# Swapping nanobody residues against a ferredoxin-type domain

The surface this nanobody covered was a patch made mostly of β-strands on a 2Fe-2S ferredoxin-type domain-containing protein from Parachlamydiaceae, where hydrophobic side chains lie among lysines and a glutamate.

Target sequence: MPSLISLRNKKIYHIKQGLELLKAYQLNCSLPFRFGCTKGLCAVCAIKVVKGMENLSKKTQEETATLTTKRLDANYRLACQCAIFGEVVID

Starting nanobody: QVQLVESGGGLVQAGGSLRLSCAVSGRTISDYYYGWFRQAPGKEREFVAGIIWSIGVTYVADSAKGRFTISRDNAKNSVYLQMDSLKPEDTALYYCAAGDYRRIHDIDSADEFDYWGQGTQVTVSS

The two are predicted to dock like this:
């Protein structure tokens, strides 16, 4: 079972493989995310990935555009555009 | 199922260093999250540091940040706590603990750890 490891709040969350992080948050609101538009158009849900970027779904075109516009480097993802498939560490 | 044996405790002067060792034996050692806790007389058991064996990710409590380092050695099946710049406030009985990584949620809560060592005393003189 994939794990989301939050360095900042010192918690480990176990999430069903392939589940979208937005849906995971809707099932467990204690997950360390904030959501705004949920369409990849804002950066409210931006998360910094320390390890396991390969275990997240590929960046969407909209996500890539928003990350560039907001000047967030390659270590960032928009949680609303992610599904999880393995271990991921965020900060 | 793991068993934990701490060693390396002792008396040390303030500003000194000490390395604690936790020898881990049993089955599926890589399935566990390991932590060091400490307990001073009259106080609650306090999280010091933790390590996820499988991926090497570490946490250090704010009171120990910058002074203590947790590590593990795959060949020796051991977890280490390197303690530098020791203060009298670090005086306590130090415990190694293990919890099932698949079930643990709060990395700093003693209630999440199923297996405990006997403890090793660390005393820091002023």
């Amino acid at each position: 079972m994939p794990s989301l490891i939050s360095l900042r709040n010192k918690k480990i969350y176990h999430i069903k493989q392939g589940l979208e992080l937005l849906k995971a948050y809707q099932l467990n609101c204690s997950l360390p995310f904030r959501f705004g538009c949920t369409k990849g158009l804002c950066a409210v849900c931006a998360i910094k990935v320390v390890k396991g970027m390969e275990n997240l779904s590929k960046k969407t075109q909209e996500e890539t555009a928003t990350l560039t516009t907001k000047r967030l480097d390659a270590n960032y993802r928009l949680a609303c555009q992610c599904a999880i498939f393995g271990e991921v560490v965020i900060d | 199922q793991v068993q934990l044996v701490e060693s390396g405790g002792g008396l040390v002067q303030a500003g000194g260093s000490l390395r604690l060792s936790c020898a881990v034996s049993g089955r599926t050692i890589s399935d566990y999250y390991y932590g060091w806790f400490r307990q001073a007389p009259g106080k609650e058991r306090e999280f010091v540091a933790g390590i996820i064996w499988s991926i090497g990710v570490t946490y250090v409590a704010d009171s120990a940040k910058g002074r203590f380092t947790i590590s593990r050695d795959n060949a020796k099946n051991s977890v280490y706590l390197q303690m530098d710049s020791l203060k009298p406030e670090d005086t306590a009985l130090y415990y190694c603990a293990a919890g099932d990584y698949r079930r643990i949620h709060d990395i700093d809560s003693a209630d999440e750890f199923d297996y405990w060592g006997q403890g090793t005393q660390v005393t820091v003189s002023s």

Structures and binding changes alike came from computer prediction, with nothing measured in the lab. Numbering runs sequentially along each chain and follows no antibody scheme.

At the start, CDR3 lay along a target strand, with binder H105 and I107 pairing backbone to backbone with target I12 and K10, respectively. CDR2 reached target I5, L7, K10, K51 and E87. Each candidate was made from the best design so far, which I'll call the template.

## H105S/D106A

With H105S/D106A in CDR3, the binder was predicted to bind less tightly. H105 had rested against target K11 and Y13, and D106 had formed a salt bridge with that lysine. Shorter side chains plausibly gave up this support, but the candidate could not be placed reliably.

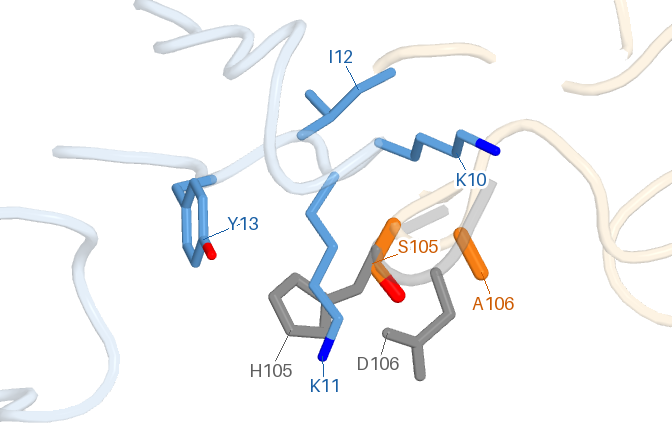
H105S/D106A beside target K10, K11, I12 and Y13, with old side chains gray, new ones orange and target residues blue. Dashes in these pictures mark polar contacts in a single prediction; a bond that most other predictions lack is treated as absent in the text.

## D106N/I107L

Predicted affinity following D106N/I107L turned out about unchanged, so the template stayed. Neutral N106 lost the salt bridge to target K11, while L107 kept the isoleucine's contacts. Binder H105 lost several contacts and I104 gained one with target I12, so gains and losses may have cancelled.

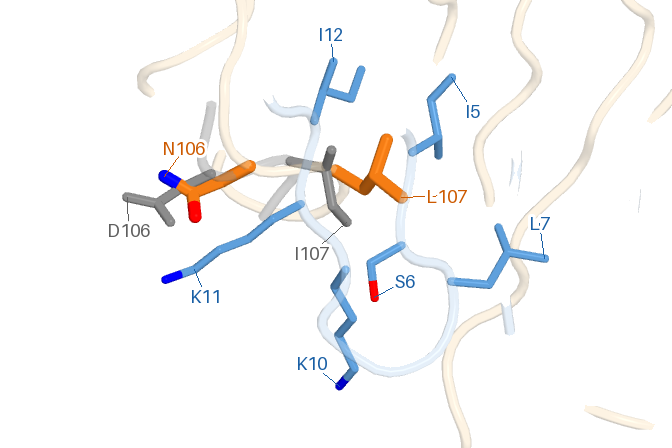
D106N/I107L near target K10, K11 and I12.

## Y59S/Y101L

The swaps Y59S/Y101L loosened the binder's modelled grip. Y59 in CDR2 had covered target L7 and K10, while Y101 in CDR3 had touched target I12 and hydrogen-bonded to target E87. Removing two rings probably cost packing, though no dependable structure emerged and neither swap could be blamed alone.

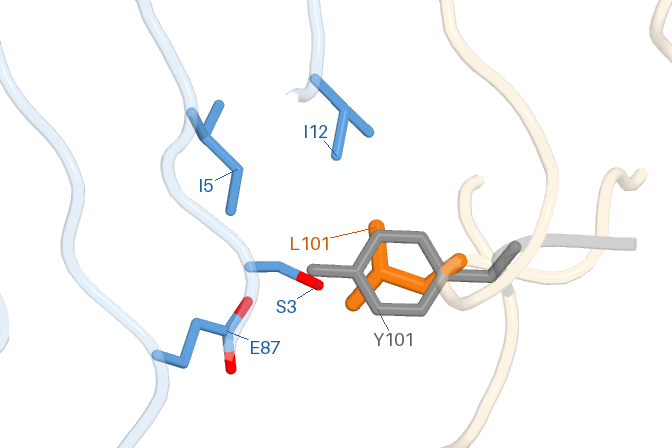
Y101L among target S3, I5, I12 and E87.

## I55M/Y59R

The I55M/Y59R candidate was expected to be less able to bind. In CDR2, I55 had leaned on target E87 and made a backbone hydrogen bond to target K51. Methionine is more flexible, and R59 could have put positive charge near target K10, but the binding geometry was too uncertain to check either idea.

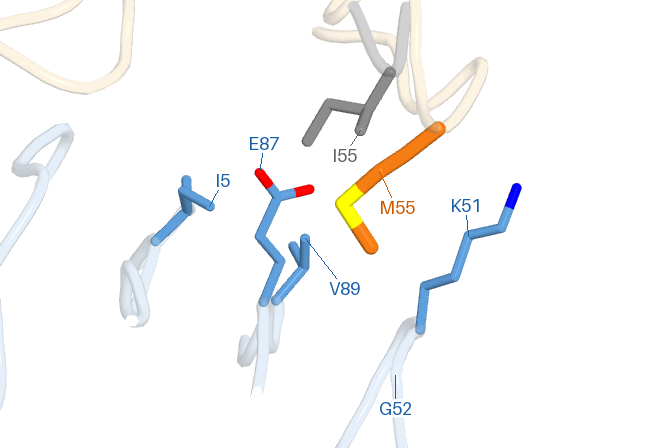
I55M near target I5, K51, E87 and V89.

## R102S

Taken on its own, R102S appeared binding-neutral in the prediction and was not kept. This CDR3 residue hydrogen-bonded to target H14 through its backbone, which serine also did. The long, charged side chain apparently added little.

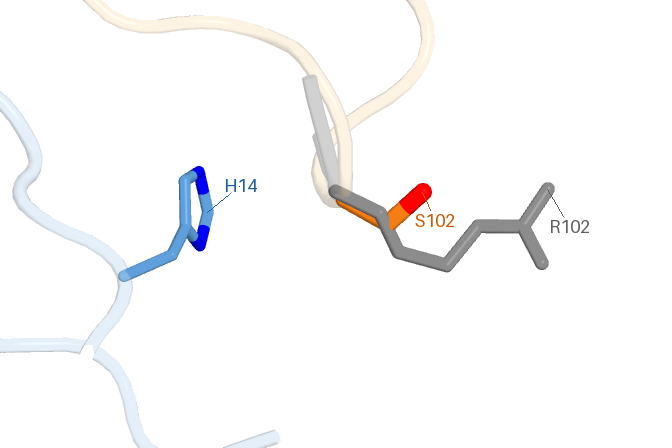
R102S beside target H14.

## Y101F

With Y101F, the binder was predicted to bind about as tightly, and the template kept its tyrosine. Removing the hydroxyl ended the hydrogen bond to target E87, and the ring left that residue. It stayed on target I12 and picked up target S3 and I5, while the backbone bonded to target H14, seemingly an even trade.

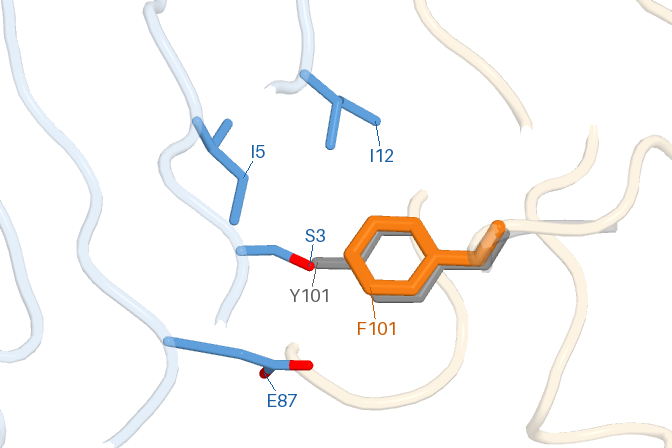
Y101F among target S3, I5, I12 and E87.

## D106S/I107L

Computed affinity following D106S/I107L turned out higher, and this candidate became the template. S106 gave up the salt bridge to target K11 and only grazed target K10. L107 preserved the backbone pairing and the packing against target K10 and I12. Binder I104 also reached that isoleucine, although Y59 and H105 lost contacts.

Only position 106 distinguished this candidate from D106N/I107L, so serine suited it better than asparagine alongside L107. The contacts did not show why, though a smaller side chain may have let the loop settle.

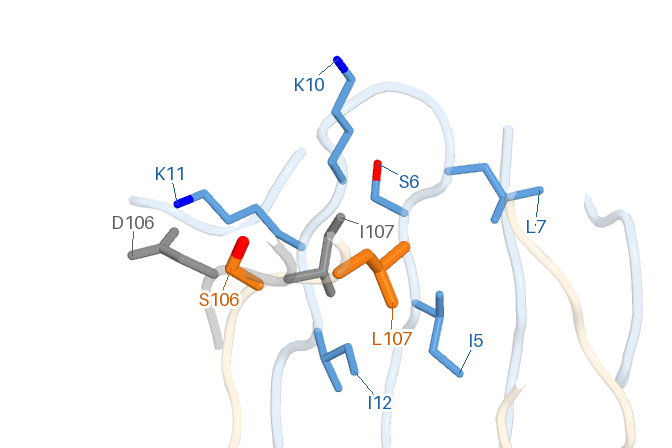
D106S/I107L near target K10, K11 and I12.

## L107A

Trimming the side chain with L107A loosened the predicted grip. Alanine kept the backbone bond to target K10 but no longer reached target I12, and binder D108 lost the template's salt bridge to target K10. The position seemed to need hydrophobic bulk as well as strand pairing.

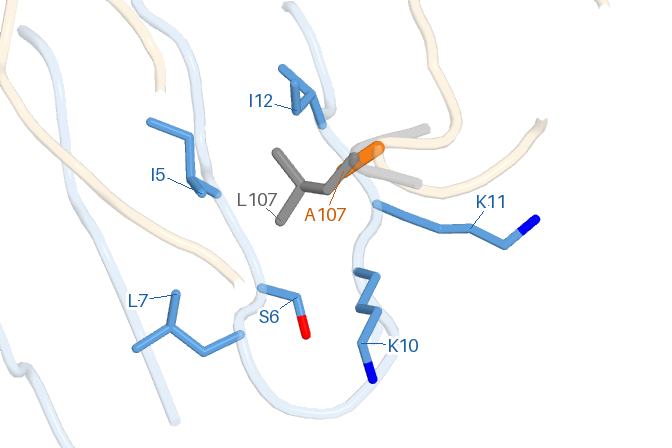
L107A facing target I5, K10 and I12.

## S106G

The S106G candidate was computed to be less able to bind. Both residues merely brushed target K10, so the contacts offered no explanation. Glycine's extra backbone freedom may have made the loop harder to hold in its binding shape.

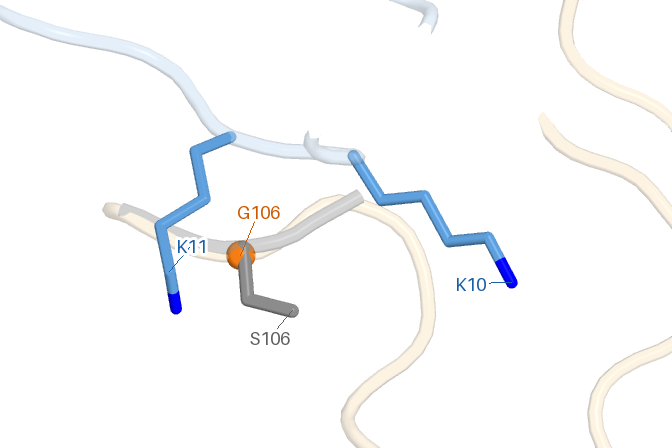
S106G beside target K10 and K11.

## V57A/I104T

Taken together, V57A/I104T disfavored binding in the prediction. In CDR2, V57 had sat against target K51 and V89, whereas alanine met target L7. In CDR3, the smaller, more polar T104 lost contact with target I12. Other contacts rearranged, and binder I55 and R102 lost backbone hydrogen bonds, suggesting a shifted fit that could not be assigned to either swap.

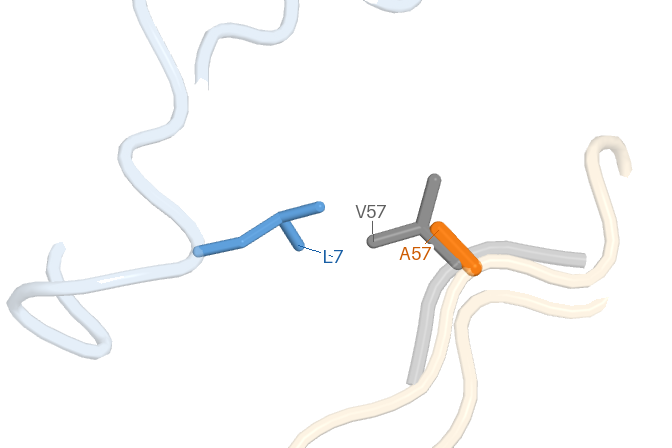
V57A near target L7, with the old binder laid onto the new pose.

## I55R

With I55R, the binder was predicted to bind less tightly. Arginine still lay against target E87, but the backbone bond to target K51 disappeared, as did binder I52's contact with target I5. A long, charged side chain may have fitted this spot less well than compact, branched isoleucine.

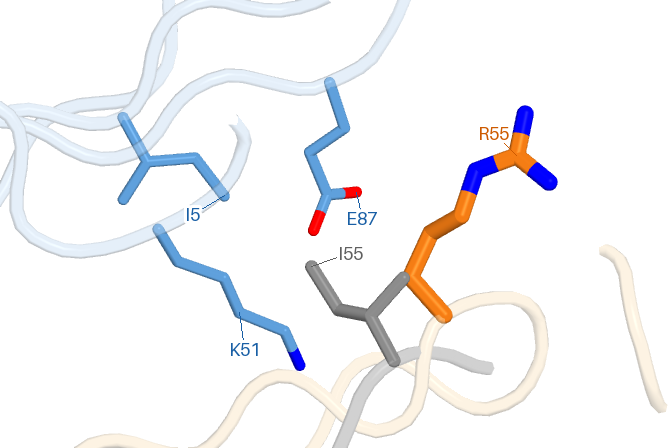
I55R near target I5, K51 and E87.

## Y59E

Modelled affinity following Y59E turned out lower. Tyrosine had both packed against and hydrogen-bonded to target K10. Glutamate stayed in contact and formed a salt bridge, but binder D108 lost its own bridge to the same lysine. The swap may simply have exchanged one ion pair for another while sacrificing a ring.

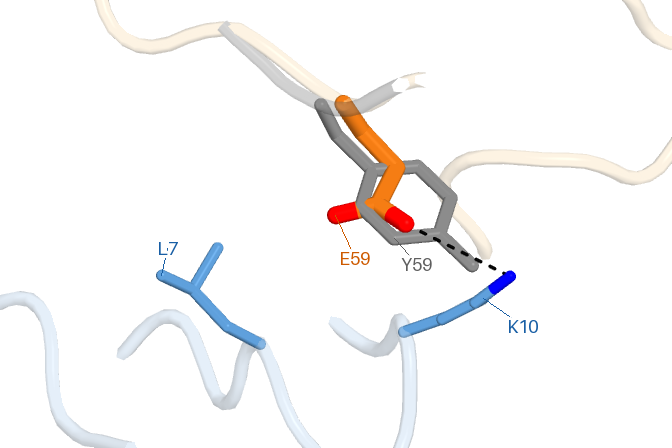
Y59E beside target L7 and K10.

## I104Y

The swap I104Y weakened the binder's computed hold. Tyrosine kept the backbone bond to target H14 but lost isoleucine's packing against target I12, and binder I55 and R102 lost backbone bonds. The candidate carrying T104 had shown these losses too, suggesting that a medium-sized aliphatic side chain fitted best.

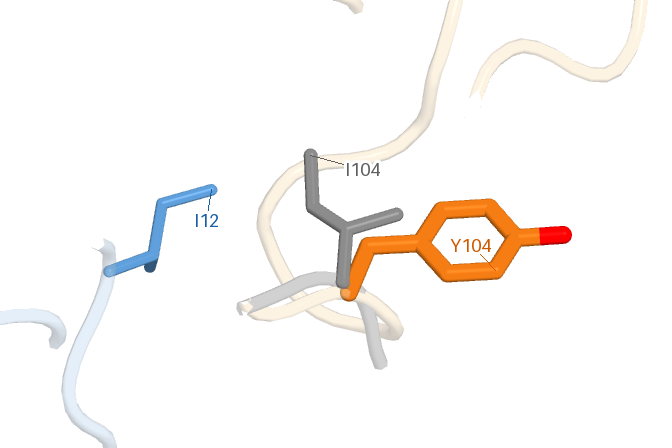
I104Y beside target I12.

## G56D

The G56D candidate was predicted to be better able to bind and became the template. This CDR2 glycine had made no consistent contact, while aspartate lightly touched target K51, and binder L107 gained packing against target I5. Attraction to the lysine or a less flexible loop could have helped, though no salt bridge appeared.

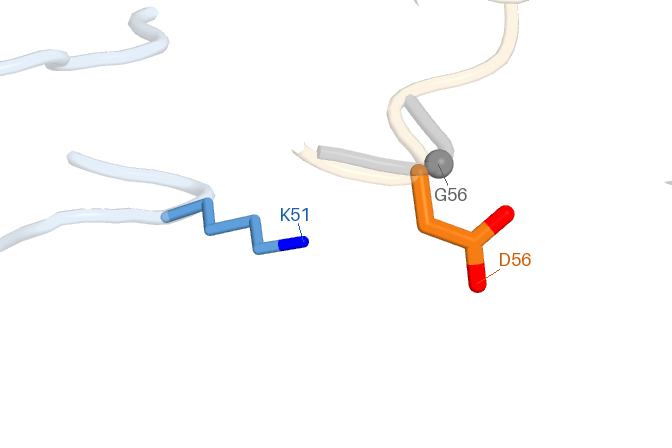
G56D beside target K51.

## I55R alongside D56

Added to this template, I55R strongly disfavored predicted binding. Yet arginine retained isoleucine's contacts with target K51 and E87 and added a salt bridge to the latter, while binder D56 gained a backbone bond to target K51. These contacts did not explain the large drop. Arginine had now fared worse with or without its backbone bond, perhaps from the cost of confining and partly desolvating it.

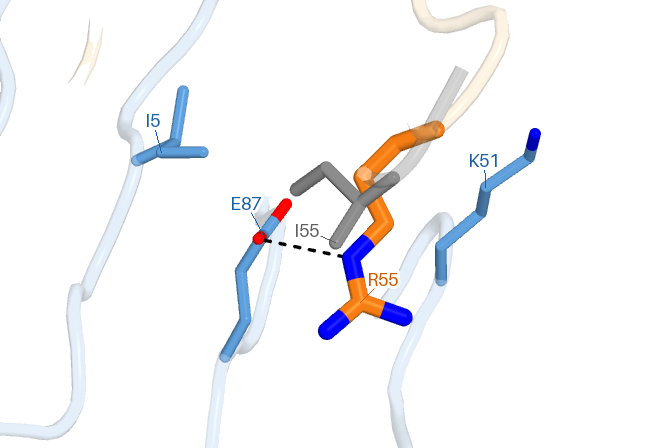
I55R on the D56 template, near target I5, K51 and E87.

## L107P

With L107P, the binder was expected to bind far less tightly. Proline still touched target K10 and I12 but lost target I5 and the backbone pairing with target K10. Proline has no amide hydrogen to donate and restricts backbone shape, so disrupted strand pairing was the likely cause. New contacts from binder D62 and H105 did not compensate.

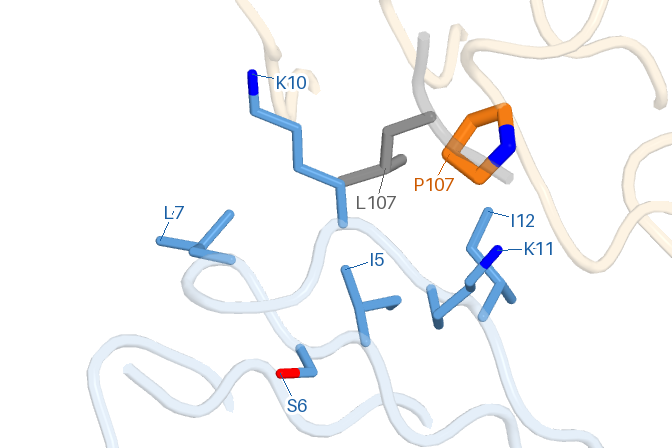
L107P facing target I5, K10 and I12.

## Y101F alongside D56, S106 and L107

Predicted affinity following Y101F turned out higher this time, and the swap joined the template. Phenylalanine again lost the hydrogen bond to target E87 and gained target S3 and I5, but now kept its packing against both target I12 and E87. That broader coverage may explain why a previously neutral swap helped in this background.

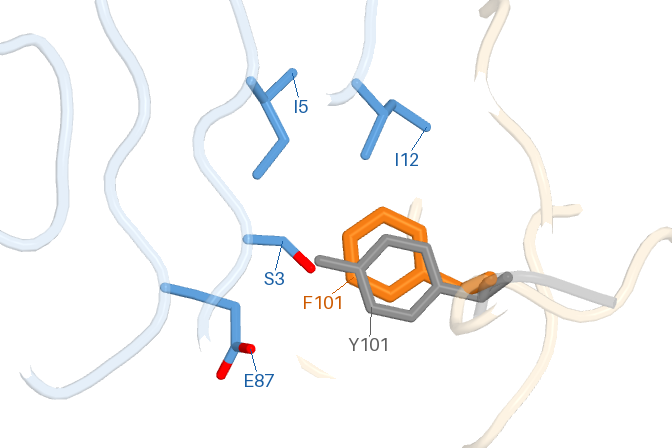
Y101F on the updated template, among target S3, I5, I12 and E87.

## Y59E/R102H

The swaps Y59E/R102H loosened the modelled grip. E59 replaced tyrosine's packing and hydrogen bond at target K10 with a salt bridge, H102 lost the backbone bond to target H14, and binder L107 slipped off target I5. Y59E had already been unfavorable alone, so the histidine's share remained unclear.

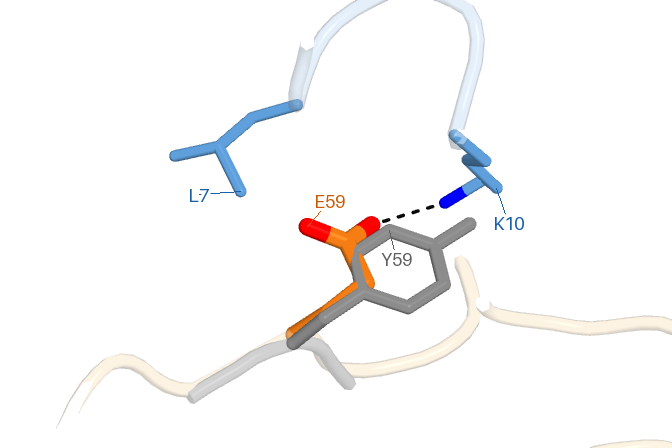
Y59E near target L7 and K10.

## The best design: G56D/Y101F/D106S/I107L

The final template was predicted to bind far better than the starting nanobody, with moderate confidence in its modelled interface.

Final sequence: QVQLVESGGGLVQAGGSLRLSCAVSGRTISDYYYGWFRQAPGKEREFVAGIIWSIDVTYVADSAKGRFTISRDNAKNSVYLQMDSLKPEDTALYYCAAGDFRRIHSLDSADEFDYWGQGTQVTVSS

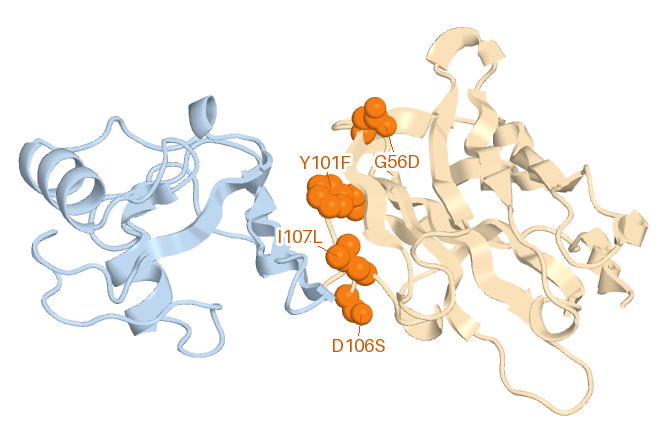
The whole final complex, with the target pale blue, the binder pale orange and the side chains changed from the start as orange spheres.

## What this target wants from a binder

The predictions favored a CDR3 held by backbone hydrogen bonds, from binder 105 and 107 to target I12 and K10, and from binder 102 and 104 to target H14. Around that framework they favored hydrophobic cover for target I5 and I12, supplied by binder F101, I104 and L107. Serine did best at binder 106, while binder 102 tolerated serine in place of arginine.

In CDR2, the favored design kept aliphatic I52, I55 and V57 against target I5, E87 and V89, respectively. It also placed an aspartate at 56 near target K51 and retained Y59 against target K10.

The predictions argued most strongly against proline at binder 107 and arginine at 55, and also against alanine at 107, glycine at 106, tyrosine at 104 and glutamate at 59. The target's charged residues made salt bridges look attractive, but candidates that gained one at the expense of a well-packed side chain fared worse.